The surface that the starting nanobody covered on the archaeal A-type ATP synthase subunit F centred on a largely hydrophobic helix near the N terminus, with charged residues at its edges. Every structure and binding outcome described here was computed rather than measured.

Target sequence: MMAELAVVGREQFVVGFQLAGIRTIFQPGDDPYRTFQEIRANKNISVVIVDEDVLNRLDLHDRSEIEDSVNPVFVPLSEEASQENLRRLIRKSVGVDLWEQK

Starting nanobody: QVQLQESGGGLVAAGGSLRLSCAASGNVSSIFAMGWYRQAPGKERELVASITSSGSINYADSVKGRFTISRDNAKNTVYLAMASLKPEDTAVYYCAALDASYLAGLLVSGGAKVYWGQGTQVTVSS

Backbone model:
């Protein structure tokens, strides 16, 4: 099975990725840590784009655990637009380069 | 600015069919993808179907094989043909459009610019 790209975030964060073609999305409820554990249990998911707003809801220990994960790797979106490796992965998943807008 | 206008909702018996339409107007050249979401009472809004400008299509598992999304690029209109309707399909259906020019906001802590229609009610009677 091909490794999947997943997205975790609030509705306004995940809808854009869904419309662009990413099928595996998660909208955490009251316990975001539980959502991350569900994702980690899924062996088909290798990369997870994470709404930083969701990471900010975790305590320091839980956040560190997620940030240190290597399978899947969790990639928070940041203020910096130049995450070239993440850009490549998203482009492969959706078939277009979403960052080529003016 | 993009405006989305849905039409085609209504009341239909279980097993019946409906066709929803969503016409986009305004600055439509930057639309990368369009799709349909639905929200049933007491539930979160969920993706039903989407289609990108390159023609890539996705369906929710619950509608696969029964619903078909299609697009008329000349009219900037997307359609949802719904067949074999079930009472569980009862919801407000929303058209959504993704503005590709807004991608930087997606990456910097905002969401992508997504335009929404007003919604159209689909009611499937048992």
């Amino acid at each position: 099975m091909m490794a999947e790209l997943a997205v975790v975030g609030r509705e306004q964060f995940v809808v854009g990725f869904q419309l662009a073609g990413i099928r595996t999305i998660f909208q955490p409820g009251d316990d975001p840590y539980r959502t991350f554990q569900e994702i980690r249990a899924n062996k088909n998911i290798s990369v997870v784009i994470v709404d930083e707003d969701v990471l900010n809801r975790l305590d320091l220990h839980d956040r560190s655990e997620i940030e240190d994960s290597v399978n899947p790797v969790f990639v928070p979106l940041s203020e910096e637009a130049s995450q070239e490796n993440l850009r490549r992965l998203i482009r492969k998943s959706v078939g277009v380069d979403l960052w080529e807008q003016k | 600015q993009v405006q989305l206008q849905e039409s085609g909702g209504g009341l239909v018996a279980a097993g019946g069919s409906l066709r929803l339409s969503c016409a986009a107007s305004g600055n439509v050249s930057s639309i990368f993808a369009m799709g349909w979401y639905r929200q049933a009472p007491g539930k979160e809004r969920e993706l039903v179907a989407s289609i990108t400008s390159s023609g890539s299509i996705n369906y929710a598992d619950s509608v696969k094989g029964r619903f078909t999304i299609s697009r008329d690029n000349a009219k900037n209109t997307v359609y949802l043909a719904m067949a074999s309707l079930k009472p569980e399909d009862t919801a407000v259906y929303y058209c959504a459009a993704l503005d590709a020019s807004y991608l930087a906001g997606l990456l910097v802590s905002g969401g992508a610019k997504v335009y929404w229609g007003q919604g159209t009610q689909v009611t499937v009677s048992s």

Residues are numbered sequentially along each chain, without an antibody scheme. The binder's framework residues Tyr37, Leu47 and Trp116 together covered target Val15, Gln18 and Leu19, while its Arg45 formed a salt bridge with target Glu11. All three CDR loops also met Leu19, and CDR1 and CDR3 reached the target's C-terminal tail. This design was the first reference. Each variant was built on the current reference, and its changes were kept only if predicted binding improved.

Relative to the reference, F32Y/S50R made the predicted interaction stronger. In CDR2, Ser50 had rested against target Leu19; the longer arginine kept that contact and added a hydrogen bond to the Leu19 backbone. In CDR1, Phe32 had packed against target Ala20, Val96 and Leu98, whereas tyrosine only grazed Ala20. The new hydrogen bond was a plausible source of the gain, although neither change was tested alone. Both were carried forward.

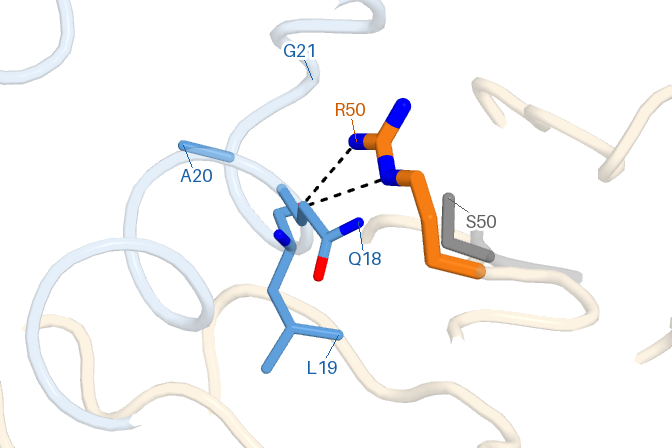
S50R is shown beside target Gln18, Leu19, Ala20 and Gly21, with the old side chain gray, the new one orange and the target residues blue. Here and below, any dashes link polar atoms that lie close in one sampled model; only those that persist from model to model count as bonds in the text.

The A100L/A104R variant was predicted to bind about as well as the reference. In CDR3, Leu100 brushed target Leu98 where alanine had made no lasting contact, while Arg104 lost the light touch of Ala104 on target Trp99. Elsewhere, binder Tyr32 gained target Val96 and binder Leu106 lost target Phe17. These exchanges may have cancelled out, and the reference stood.

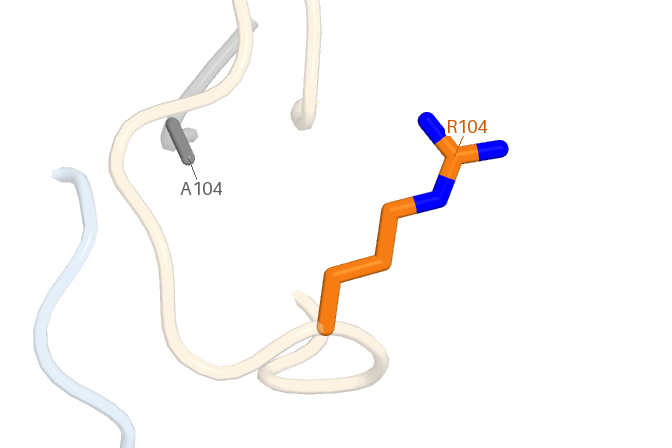
A104R is shown with the old binder laid onto the new pose and no target residue near enough to draw.

Owing to T52I/A96S/L106I, the modelled complex weakened greatly. Binder Thr52 and Ala96 had lightly touched target Leu19, and Leu106 in CDR3 had lain against target Gly16 and Phe17. The variant could not be placed reliably on the target, so its contacts offered no explanation.

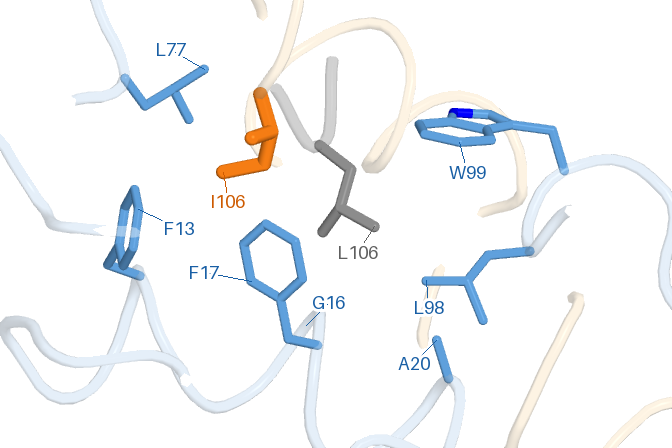
L106I is shown with target residues including Phe13, Gly16, Phe17 and Ala20.

Compared with the reference, L103T/V108G strengthened the predicted interaction. Both CDR3 side chains had been marginal, Leu103 grazing target Leu98 and Val108 skimming target Leu77 to Glu79, and neither replacement made a steady contact. The binder shifted, however: its Leu106 left target Phe17, its Ile31 gained target Trp99, and its Tyr32 settled on target Ile90 and Val94. Trimming the hydrophobic loop may have allowed this seating. The variant became the reference.

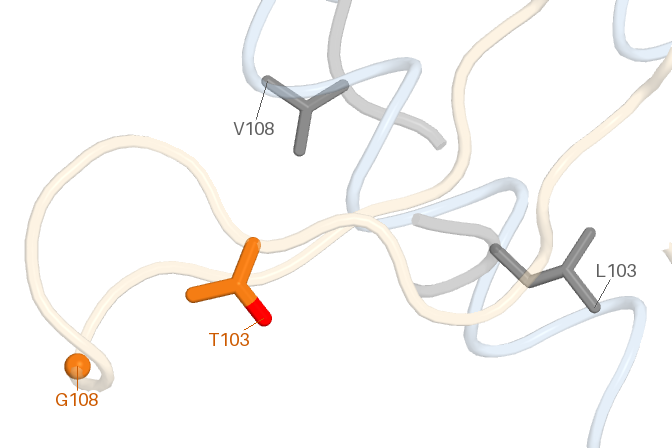
V108G and L103T are shown with the old binder laid onto the new pose and no target residue within drawing range.

The G35A/S109P variant was a weaker binder than the reference in prediction. Binder position 35 touched target Leu19 lightly as either residue, but Pro109 lost the faint contacts of Ser109 with target Glu80 and Glu84. As the pose moved, binder Leu107 gained target Arg87, while CDR1 lost packing on target Leu19 and Trp99. Proline restricts the backbone and may have reshaped CDR3.

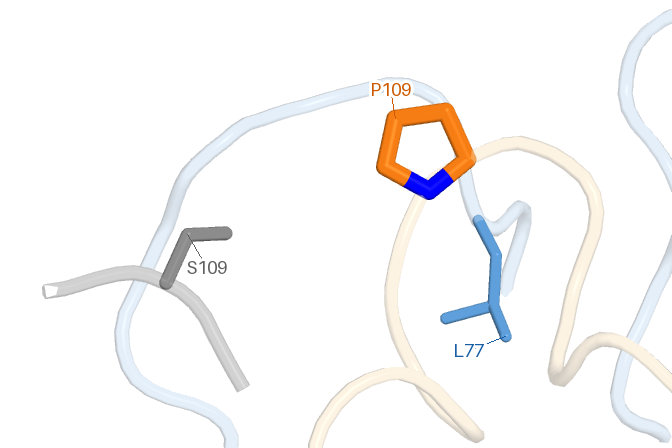
S109P is shown near target Leu77, with the old binder laid onto the new pose.

With N58D/A96I, the computed complex became far weaker, and no dependable pose emerged. In CDR2, Asn58 had hydrogen-bonded to target Arg23. Aspartate might have been expected to suit that positive partner, so crowding by binder Ile96 near target Leu19 was a reasonable suspicion, though an unproven one.

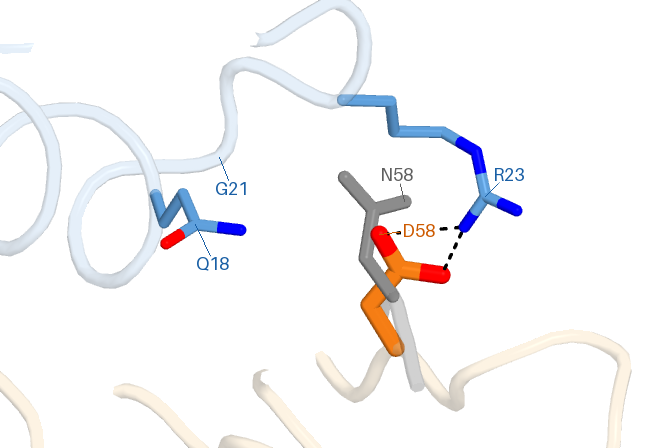
N58D is shown with target Gln18, Gly21 and Arg23.

Relative to the reference, S54Y/G110W made the predicted interaction much weaker. Binder Gly110 had skimmed target Glu84 and Arg87, whereas tryptophan packed against target Phe17, Leu77 and Leu86. Binder position 54, previously free, now brushed target Val96 and Gln101. Yet the pose shifted, and CDR1 lost packing on target Ile90, Val94 and Trp99. The added bulk apparently made new contacts at the expense of more useful ones.

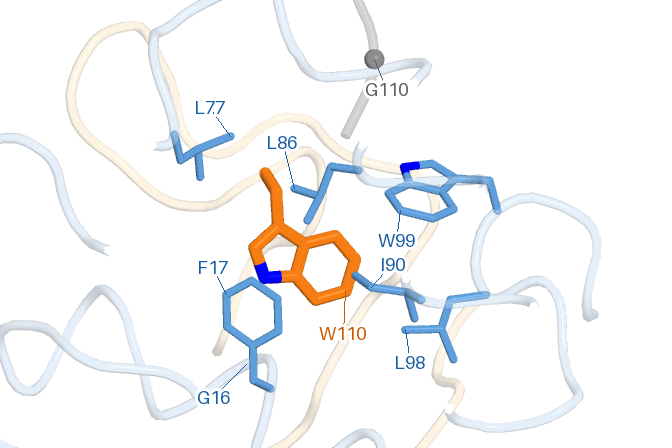
G110W is shown with target residues including Phe17, Leu77 and Leu86, the old binder laid onto the new pose.

The A96Q/G111N variant was expected to be a much weaker binder. Binder Ala96 had sat just within reach of target Leu19, and Gly111 close to target Gln83, Glu84 and Arg87. Larger polar side chains may not have fitted there, but the variant's placement was too uncertain to tell.

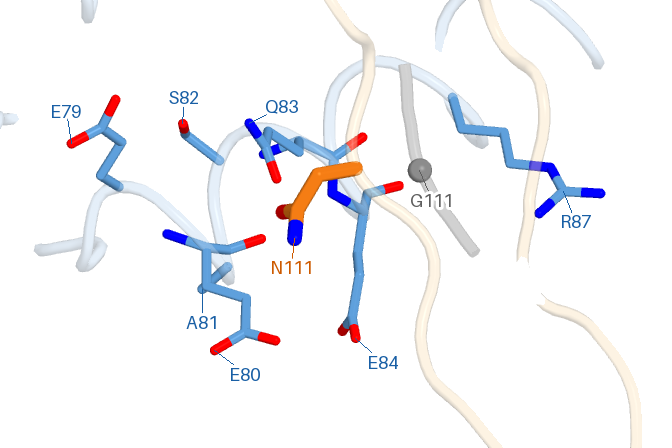
G111N is shown on the earlier design's pose, near target Gln83, Glu84 and Arg87.

Owing to G35S/R50K/S53N, the modelled complex weakened sharply. Binder Arg50 and Ser53 had hydrogen-bonded to the target backbone at Leu19 and Asp97, respectively, and binder Gly35 had bordered Leu19. Lysine keeps the charge of arginine but lacks its flat array of hydrogen-bond donors. Without a reliable pose, its effect could not be distinguished from those of the other changes.

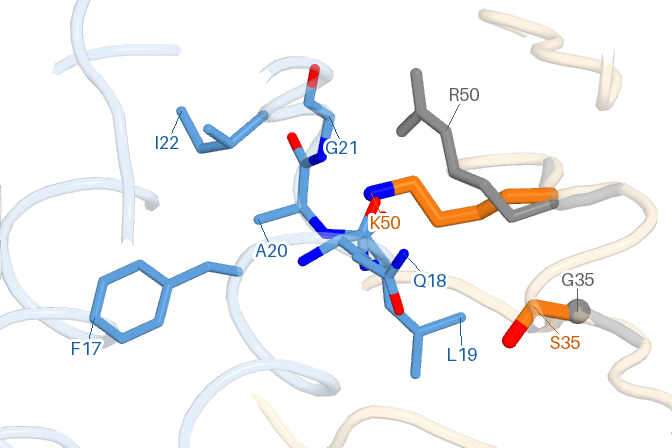
R50K and G35S are shown on the earlier design's pose, beside target Phe17 to Ile22.

Against the reference, Y32F/L98I made the predicted interaction weaker. Binder Tyr32 had contacted target Ala20, Ile90, Val94 and Leu98, while binder Leu98 had bridged target Gly16, Leu19, Ala20 and Ile90. The variant adopted a different pose, with Phe32 on target Ile49, Val75 and Asn85, and Ile98 on target Val47 and Val73. Removing a hydroxyl and moving a methyl branch together sufficed to relocate the modelled binder.

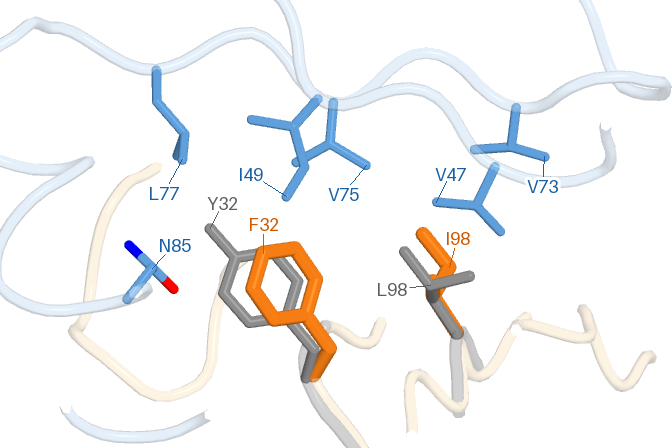
Y32F and L98I are shown near target Val47, Ile49, Val73 and Val75, with the old binder laid onto the new pose.

The Y59W/S101R variant was by far the weaker predicted binder. Binder position 59 made no steady contact before or after, and position 101 traded a light touch on target Arg87 for one on target Gln101. The shifted pose added contacts, including a hydrogen bond from binder Asn58 to the target Gly21 backbone. These seemingly could not replace the lost CDR1 packing on target Ile90, Val94 and Trp99.

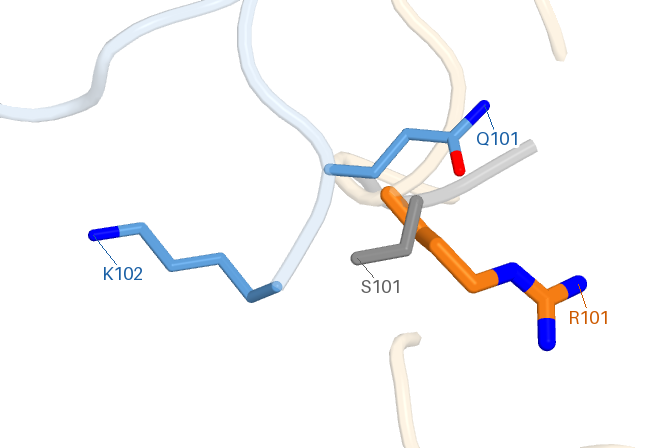
S101R is shown near target Gln101 and Lys102, with the old binder laid onto the new pose.

With A33M/A100V, the computed complex weakened greatly and had no well-defined arrangement. Binder Ala33 had packed against target Leu19, and Ala100 against target Ile90. Both replacements remained hydrophobic, which suggested a problem of size or shape, perhaps too little room for methionine beside the closely surrounded Leu19.

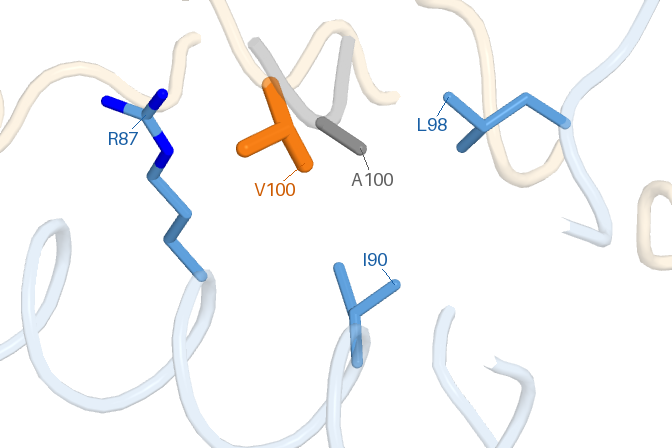
A100V is shown on the earlier design's pose, with target Arg87, Ile90 and Leu98.

Relative to the reference, S29L/S30F/L98R made the predicted interaction far weaker. The two CDR1 serines had only skimmed the target's tail, whereas binder Leu98 had occupied the nonpolar centre around target Leu19 and Ala20. Burying a charged arginine there would probably be costly, although no trustworthy pose was available to confirm this.

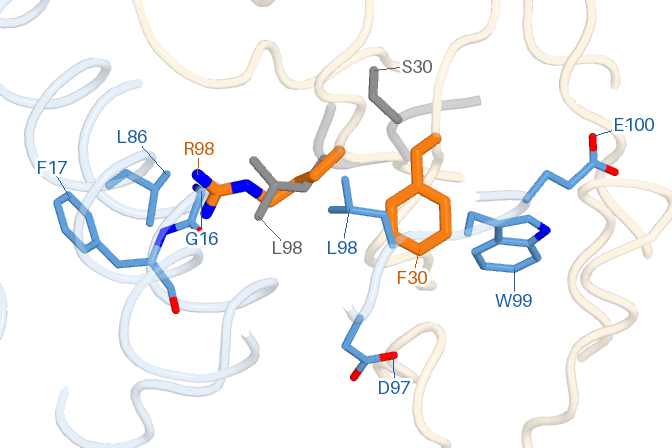
L98R and S30F are shown on the earlier design's pose, with target residues including Gly16, Phe17, Leu98 and Trp99.

The Y32R/M34Y variant was predicted to bind much more weakly, and its position on the target was unresolved. Binder Tyr32 had covered a hydrophobic patch including target Ile90 and Val94, and Met34 had lain against target Trp99. Either a charge on that patch or a rigid ring in place of flexible methionine could have disturbed CDR1.

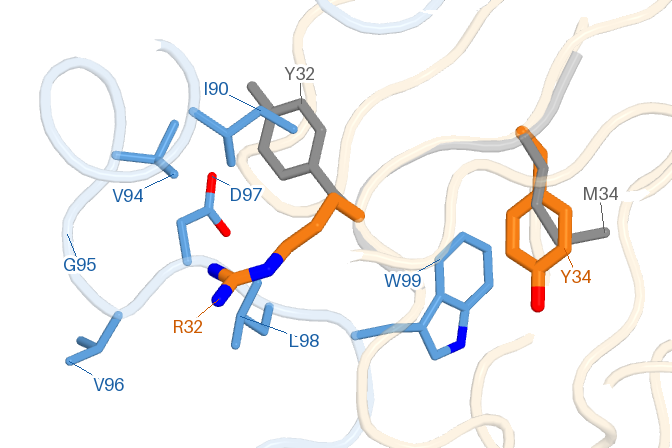
Y32R and M34Y are shown on the earlier design's pose, with target Ile90 and Val94 to Trp99.

Owing to I31Y/L98N, the modelled complex became much weaker. Binder Ile31 had packed against target Trp99 and shared a backbone hydrogen bond with it; in the variant's different pose, Tyr31 had no stable partner. Binder Asn98 retained target Leu19 but lost Gly16, Ala20 and Ile90, consistent with a polar amide being poorly suited to that surface.

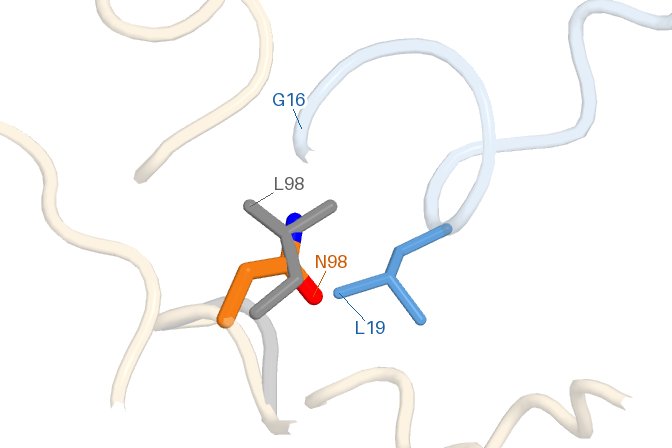
L98N is shown with target Gly16 and Leu19, the old binder laid onto the new pose.

Compared with the reference, Y32G/A33Q/L98M greatly weakened the predicted interaction. The binder sat differently, although its Gln33 still met target Leu19 and its Met98 kept target Gly16 and Leu19. Gly32 merely grazed target Lys102. Neither position 32 nor 98 now packed against target Ala20 or Ile90, a likely contributor to the loss.

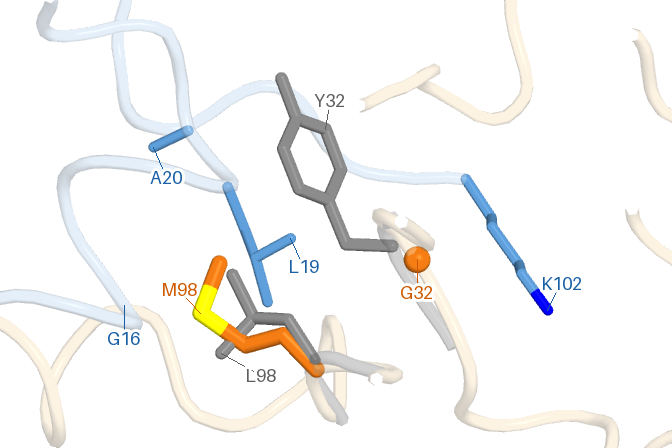
L98M and Y32G are shown with target Gly16, Leu19, Ala20 and Lys102, the old binder laid onto the new pose.

The S53V/A100L/A104R variant was a stronger predicted binder than the reference. Binder Leu100 kept the alanine's contact with target Ile90 while offering more hydrophobic surface. Where Ala104 had lacked a partner, Arg104 lay against the acidic target Glu80 and hydrogen-bonded to target Gln83. These gains apparently outweighed the loss of the Ser53 contacts with target Asp97 and Leu98, and of binder Leu98 packing on Ile90. A100L/A104R had earlier been neutral, so the difference could have come from S53V or from the seating that followed L103T/V108G. All three changes entered the reference.

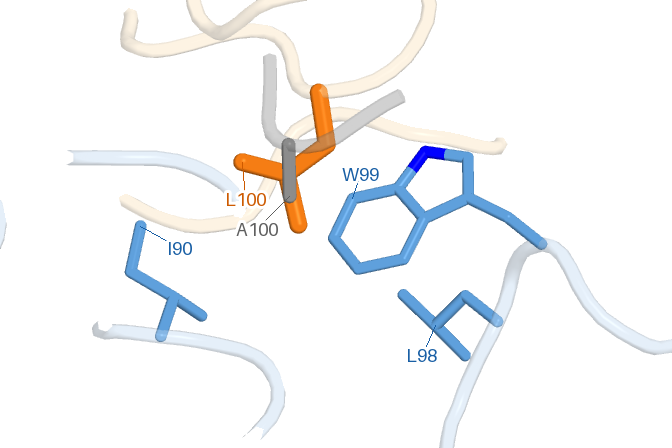
A100L is shown with target Ile90, Leu98 and Trp99.

With Y32R/R50S, the computed complex weakened greatly. Binder position 32 left target Ile90 and Val94 to pack against target Leu98 and bond to its backbone. Ser50 only brushed target Gln18 and Leu19, losing the arginine's hydrogen bond. As the pose shifted, CDR3 also lost packing on target Leu86, Arg87 and Ile90, suggesting that one or both original residues had helped to hold it in place.

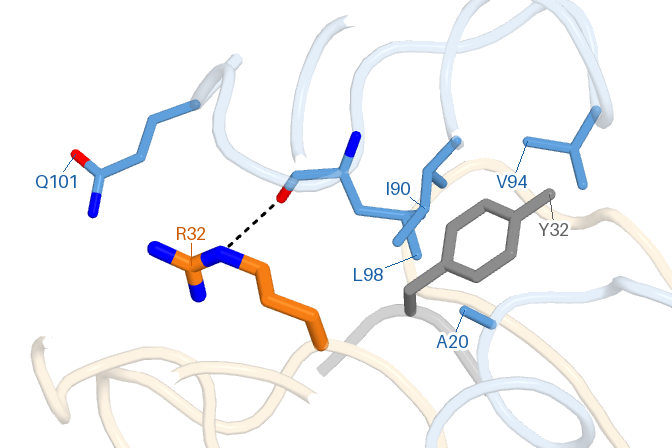
Y32R is shown with target Ala20, Ile90, Val94, Leu98 and Gln101.

The best design overall carried F32Y/S50R/S53V/A100L/L103T/A104R/V108G. It was predicted to bind far more strongly than the starting nanobody, and its interface was modelled with confidence.

Final sequence: QVQLQESGGGLVAAGGSLRLSCAASGNVSSIYAMGWYRQAPGKERELVARITVSGSINYADSVKGRFTISRDNAKNTVYLAMASLKPEDTAVYYCAALDLSYTRGLLGSGGAKVYWGQGTQVTVSS

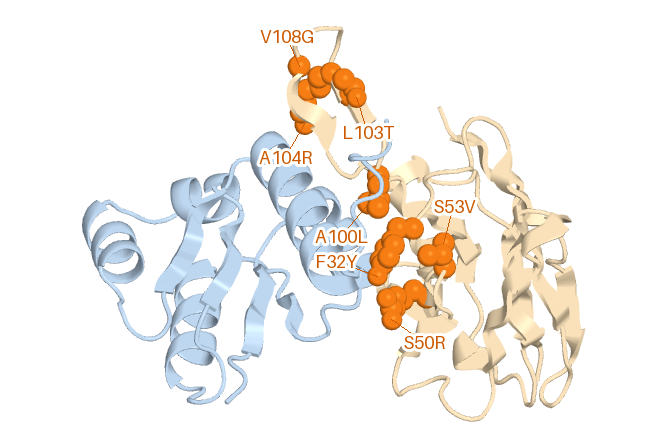
The whole final complex is shown with the target pale blue, the binder pale orange and the side chains that differ from the start as orange spheres.

The predictions favoured a binder that enclosed target Val15 and Leu19 with hydrophobic side chains, here Ala33, Tyr37, Leu98, Val114 and Trp116, and extended that cover to target Ile90 and Val94 through aromatic Tyr32 and aliphatic Leu100. Polar partners lined the rim. Binder Arg45 paired with target Glu11, Tyr37 with target Gln18, Arg50 with the target Leu19 backbone, Asn58 with target Arg23, Arg104 and the Ala112 backbone with target Gln83, and Ser109 with target Glu84.

Because changes always came in groups, preferences at single positions remained inferences. On the binder, the predictions favoured keeping Tyr32, Arg50 and Leu98, together with the small residues at 33, 35, 96, 110 and 111. They disfavoured charged or polar replacements for Leu98, arginine or glycine at 32, added bulk beside target Leu19, and new contacts gained at the price of pulling Tyr32 away from target Ile90 and Val94.